User: Here are a PqqD family protein from Bacilli and a 64-residue minibinder. How does the binder sit?

Target: MVRKVKRELKIINQDDGAMVLDKSRGIYFQVNAAGVIMLEGLSRGMTMDELVKKLENTFSIDYAQAKTDVNEFIDLLKEMELA

Starting design: MSARERALAKLREILRRLREKYGDIRVEEDEENLRARVYTSDGLIIDVGVTERGSVLIRIRPRR

Expert: The binder's fourth strand pairs with a target strand, making backbone hydrogen bonds to Tyr28, Gln30 and Asn32. Binder Leu57 rests against target Phe29, Leu76, Leu77 and Met80, while the preceding loop meets a target helix at Thr68, Asp69 and Glu72. Binder Arg35, Arg53 and Arg59 form salt bridges with target Glu79, Asp69 and Glu81, respectively. All structures and outcomes here are computed, with no affinity measured.

User: What does the binder mutation I58T do?

Expert: Predicted binding is stronger, and this mutant becomes the best design so far. Threonine keeps isoleucine's backbone pairing with target Gln30. Elsewhere, binder Arg53 gains contact with target Phe59, and binder Arg59 is no longer near the like-charged target Arg25. Nothing at position 58 itself clearly explains the gain.

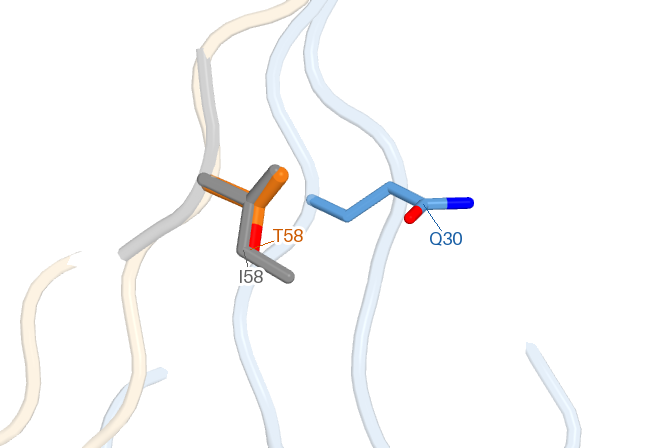
I58T beside target Gln30, with the old side chain gray, the new one orange and target residues blue. The close-ups each come from a single predicted structure, whose polar contacts are dashed; a bond that most other predictions lack is treated as absent in the text.

User: And V56Q on top of that?

Expert: It is expected to hurt, so Val56 stays. Glutamine keeps the same hydrogen bonds and packing with target Asn32, though binder Arg53 loses target Phe59. Valine's branched side chain may support the strand better.

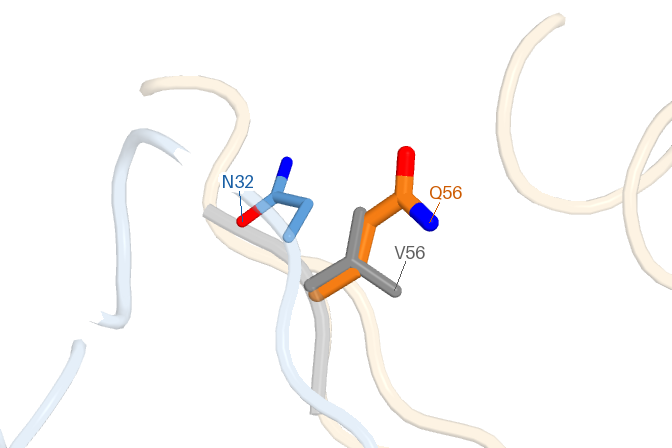
V56Q next to target Asn32.

User: What about L57F?

Expert: Predicted binding is much weaker. Leucine sits among target Phe29, Leu76, Leu77 and Met80, whereas the mutant cannot be placed reliably. A rigid ring may fit this hydrophobic pocket poorly.

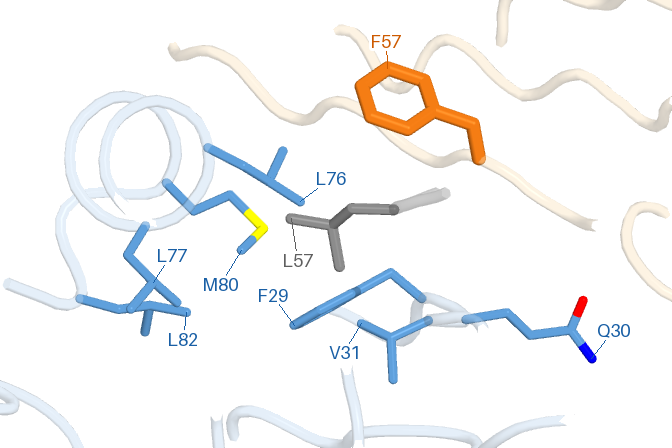
L57F with target Phe29, Leu76, Leu77 and Met80.

User: How does L57Y compare?

Expert: This is also expected to hurt badly, and the binder's position is again uncertain. Tyrosine would bring both bulk and a polar hydroxyl to leucine's nonpolar surroundings.

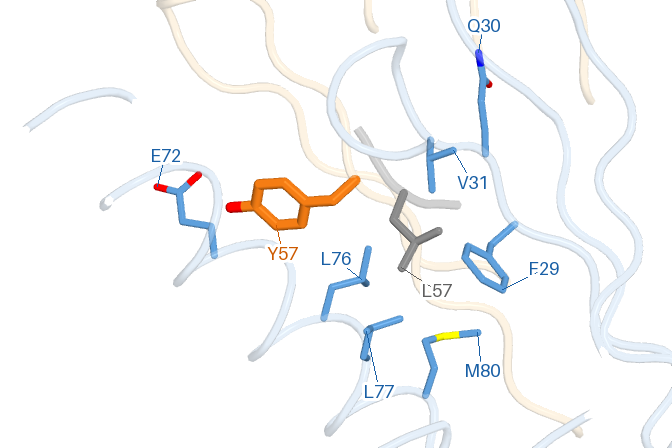
L57Y among target Phe29, Leu76, Leu77 and Met80.

User: What happens with K10F+L57M?

Expert: The pair gives much weaker predicted binding, with no dependable model of the complex. Binder Lys10, in the first helix, only grazes target Asn32. Methionine is hydrophobic but lacks leucine's branch, which might matter, though either mutation could be responsible.

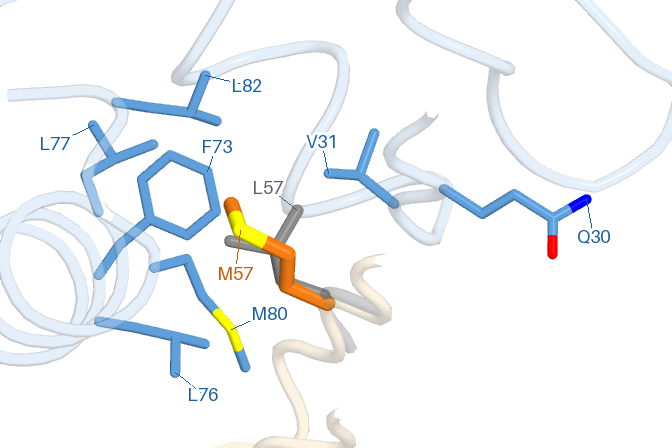
L57M near target Phe73, Leu76, Leu77 and Met80.

User: And R35W, on the second strand?

Expert: It is expected to hurt greatly, leaving the binding arrangement unresolved. Arginine lies against target Leu76 and pairs with Glu79. Tryptophan cannot supply that charge, a plausible reason for the loss.

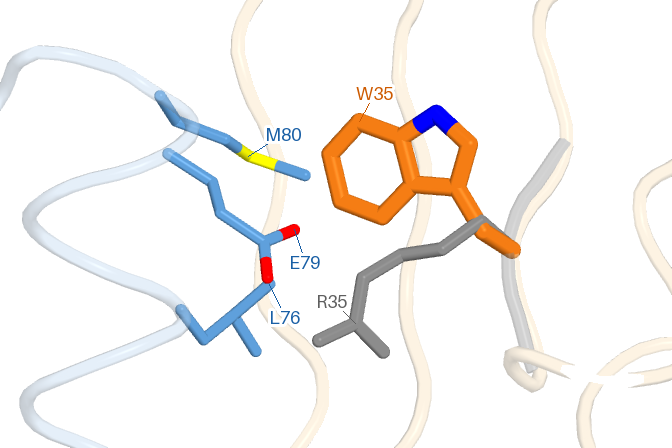
R35W laid onto the earlier design's pose, by target Leu76, Glu79 and Met80.

User: What does L57E+I60G give?

Expert: Predicted binding is far weaker, and no trustworthy placement emerges. Glutamate would put a charge in the hydrophobic pocket. Glycine removes the side chain with which binder Ile60 touches target Tyr28 and Gln30, and may loosen the strand. This mutant cannot separate those effects.

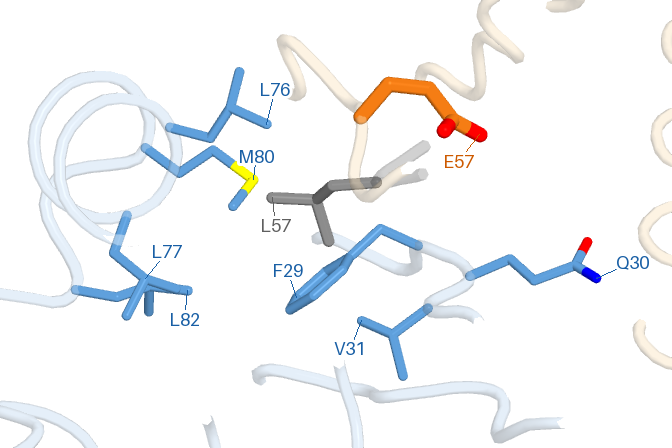
L57E with target Phe29, Leu76, Leu77 and Met80.

User: How about R53Y, in the loop?

Expert: That is expected to help, and it joins I58T in the best design so far. Arginine touches target Phe59 and forms a salt bridge with Asp69; tyrosine instead lies against target Gln65, Thr68 and Asp69. Binder Thr51 gains a hydrogen bond to Asp69 and replaces binder Ser55 against target Phe73, while binder Asp47 reaches target Met80. The ring may seat the loop well enough to outweigh the lost salt bridge.

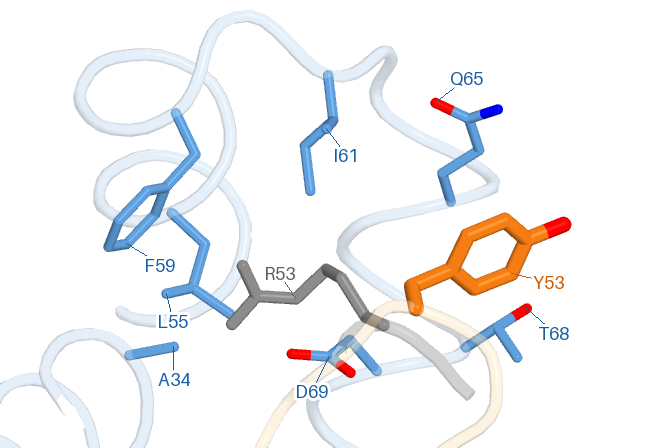
R53Y with target Phe59, Gln65, Thr68 and Asp69.

User: What follows from E52W+R59Y?

Expert: Much weaker predicted binding. Binder Trp52 keeps the backbone hydrogen bond to target Glu72 and removes a repulsion. Binder Tyr59 still touches target Ile27, Phe29 and Met80, but lacks arginine's salt bridge with Glu81 and hydrogen bond to the Met80 backbone. Binder Arg61 also loses target Ile27, although binder Ser55 gains a backbone bond to target Asp69. The lost polar contacts are a likely cause, but neither mutation is isolated.

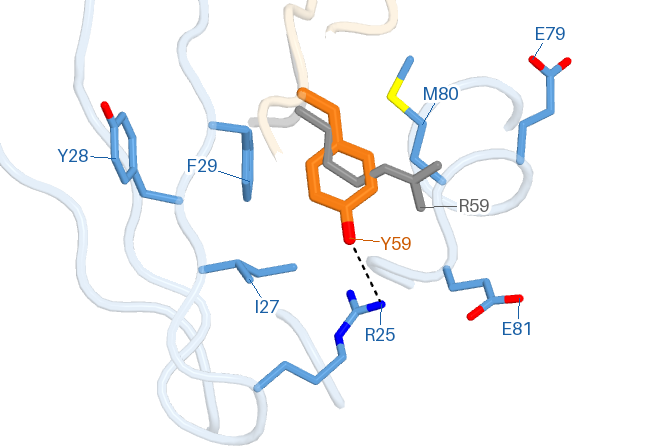
R59Y near target Ile27, Phe29, Met80 and Glu81.

User: And T51S, on the third strand?

Expert: It is expected to hurt a great deal. Serine keeps the hydrogen bond to target Asp69 and the contact with Glu72, but loses Phe73. That suggests threonine's methyl group supplies valuable packing.

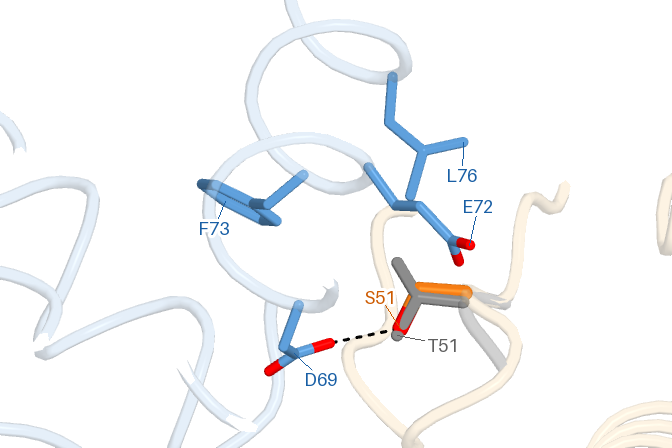
T51S beside target Asp69, Glu72 and Phe73.

User: What about E13R+T58I?

Expert: Predicted binding is much weaker, with no reliable pose. Binder Glu13, in the first helix, has no persistent target contact, and T58I restores the original residue opposite target Gln30. The direction agrees with the earlier preference for threonine, but the contacts do not explain so large a drop.

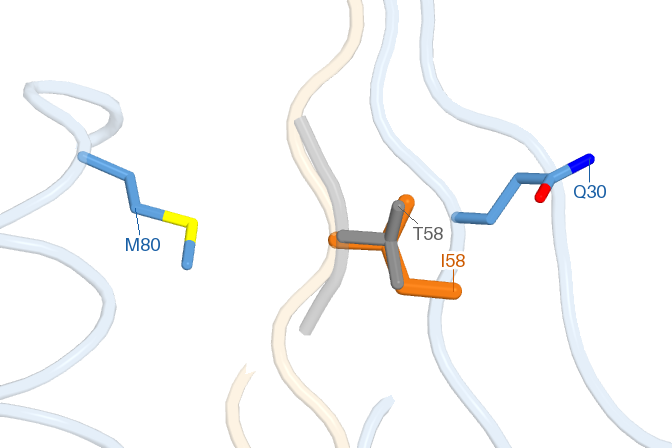
T58I laid onto the earlier design's pose, near target Gln30 and Met80.

User: Does V48S change anything?

Expert: Predicted binding is about the same, so Val48 is kept. Both side chains on this third-strand position only brush target Met80. Binder Asp47 loses its contact with Met80, apparently at little cost.

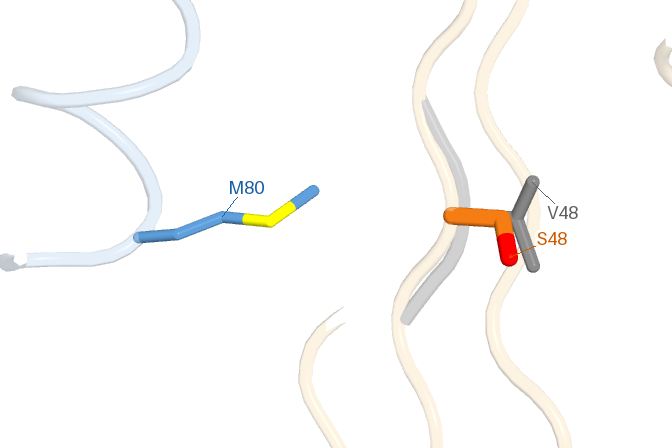
V48S near target Met80.

User: How does L57V fare?

Expert: Its predicted binding is far weaker. In the best design so far, leucine touches target Phe29, Val31, Leu76, Leu77 and Met80. Valine picks up Phe73 but loses Phe29 and Leu77, so it seems too short to fill the pocket.

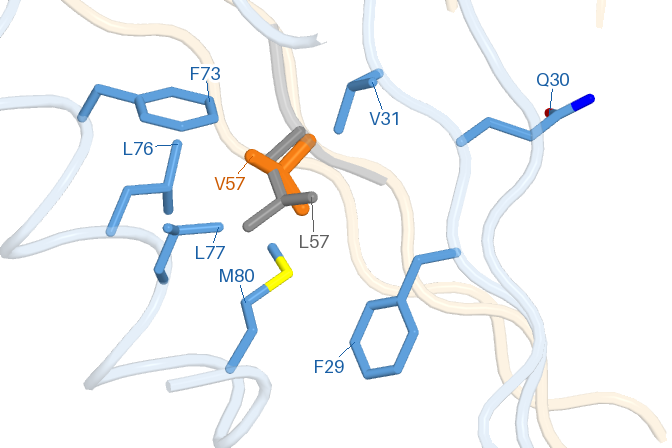
L57V with target Phe29, Val31, Phe73, Leu76, Leu77 and Met80.

User: And R35H+L57A?

Expert: Together they are expected to hurt severely, and the binder has no well-defined position. Histidine, shorter and mostly neutral, is a poor substitute for arginine opposite target Glu79, while alanine would leave leucine's pocket largely empty. Either could account for the result.

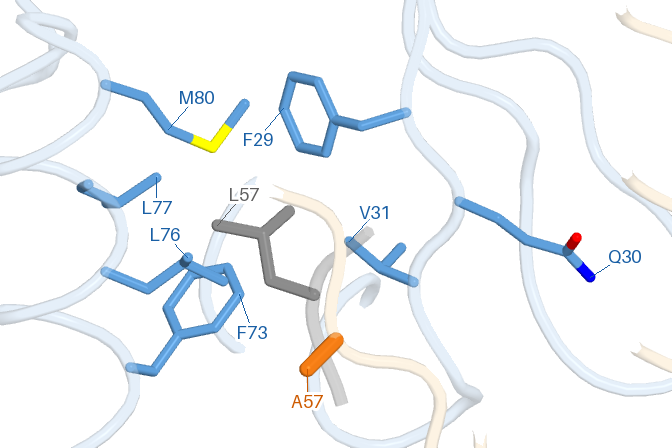
L57A among target Phe29, Val31, Leu76, Leu77 and Met80.

User: What does L57E do alone?

Expert: Predicted binding is much weaker, again without a credible placement. Here glutamate is enough to cause the loss with binder Ile60 intact, probably because burying a carboxylate among nonpolar side chains is costly.

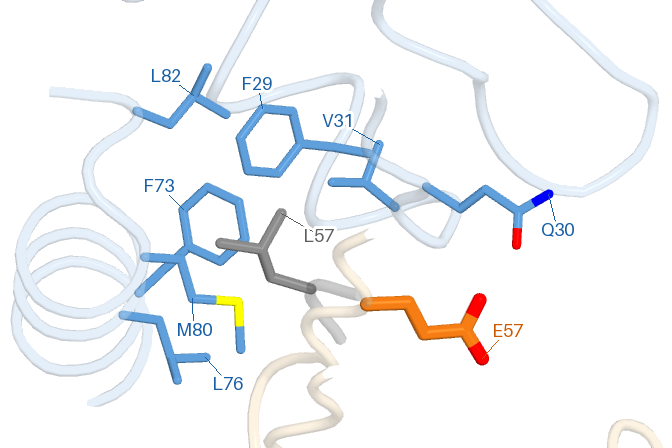
L57E laid onto the earlier design's pose, with target Phe29, Val31, Leu76 and Met80.

User: What happens with E13R+E52K?

Expert: The pair is expected to help and is carried forward. Binder Arg13, like the glutamate before it, makes no lasting target contact. Binder Lys52 keeps the backbone hydrogen bond to target Glu72 without glutamate's repulsion, and binder Gly54 and Ser55 gain backbone bonds to target Asp69. Better charge matching with this acidic helix is plausible, though neither mutation can take sole credit.

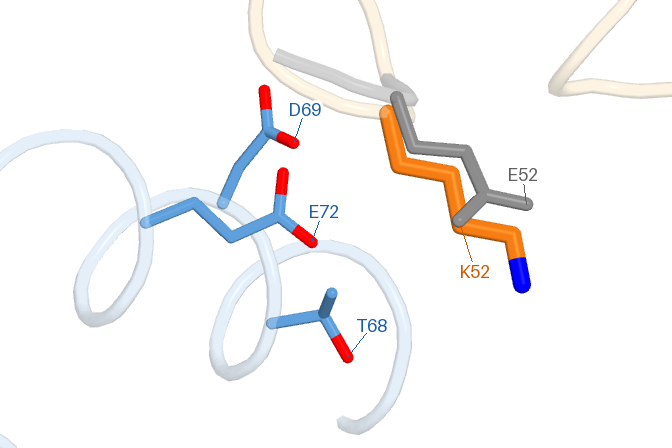
E52K beside target Thr68, Asp69 and Glu72.

User: Which design is best overall, and what does this target want?

Expert: The best carries E13R+E52K+R53Y+I58T. Its predicted binding is much stronger than the starting design's, and its interface is modelled with confidence.

Final design: MSARERALAKLRRILRRLREKYGDIRVEEDEENLRARVYTSDGLIIDVGVTKYGSVLTRIRPRR

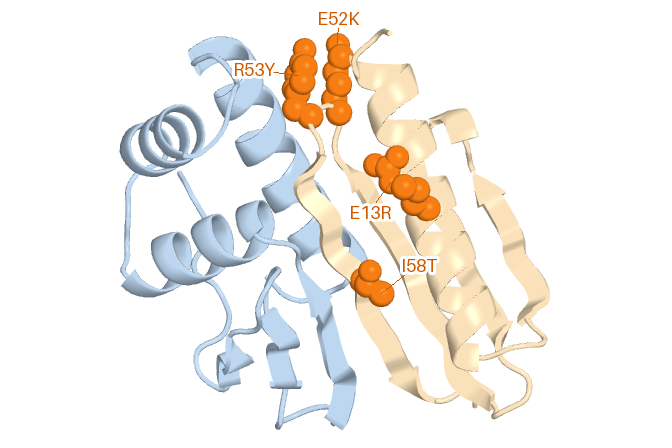
The final complex, with the target pale blue, the binder pale orange and side chains that differ from the start as orange spheres.

The predictions favor a binder strand paired along target Tyr28 to Asn32, with leucine at binder position 57 filling the pocket of target Phe29, Leu76, Leu77 and Met80. Aromatic, shorter and charged replacements there are all expected to hurt. On that strand, they prefer valine to glutamine at 56 and threonine to isoleucine at 58.

Against the target's acidic helix, they favor binder Thr51, offering both a hydroxyl for target Asp69 and packing on Phe73, and binder Tyr53, lying against target Gln65, Thr68 and Asp69. Lysine appears preferable to glutamate at binder position 52, although it is only seen together with Arg13.

Finally, they favor keeping binder Arg35 and Arg59 opposite target Glu79 and Glu81, with the evidence for Arg59 coming only from a double mutant. The changes to avoid are those that reshape the leucine anchor, trim Thr51 or trade these two arginines for aromatic rings.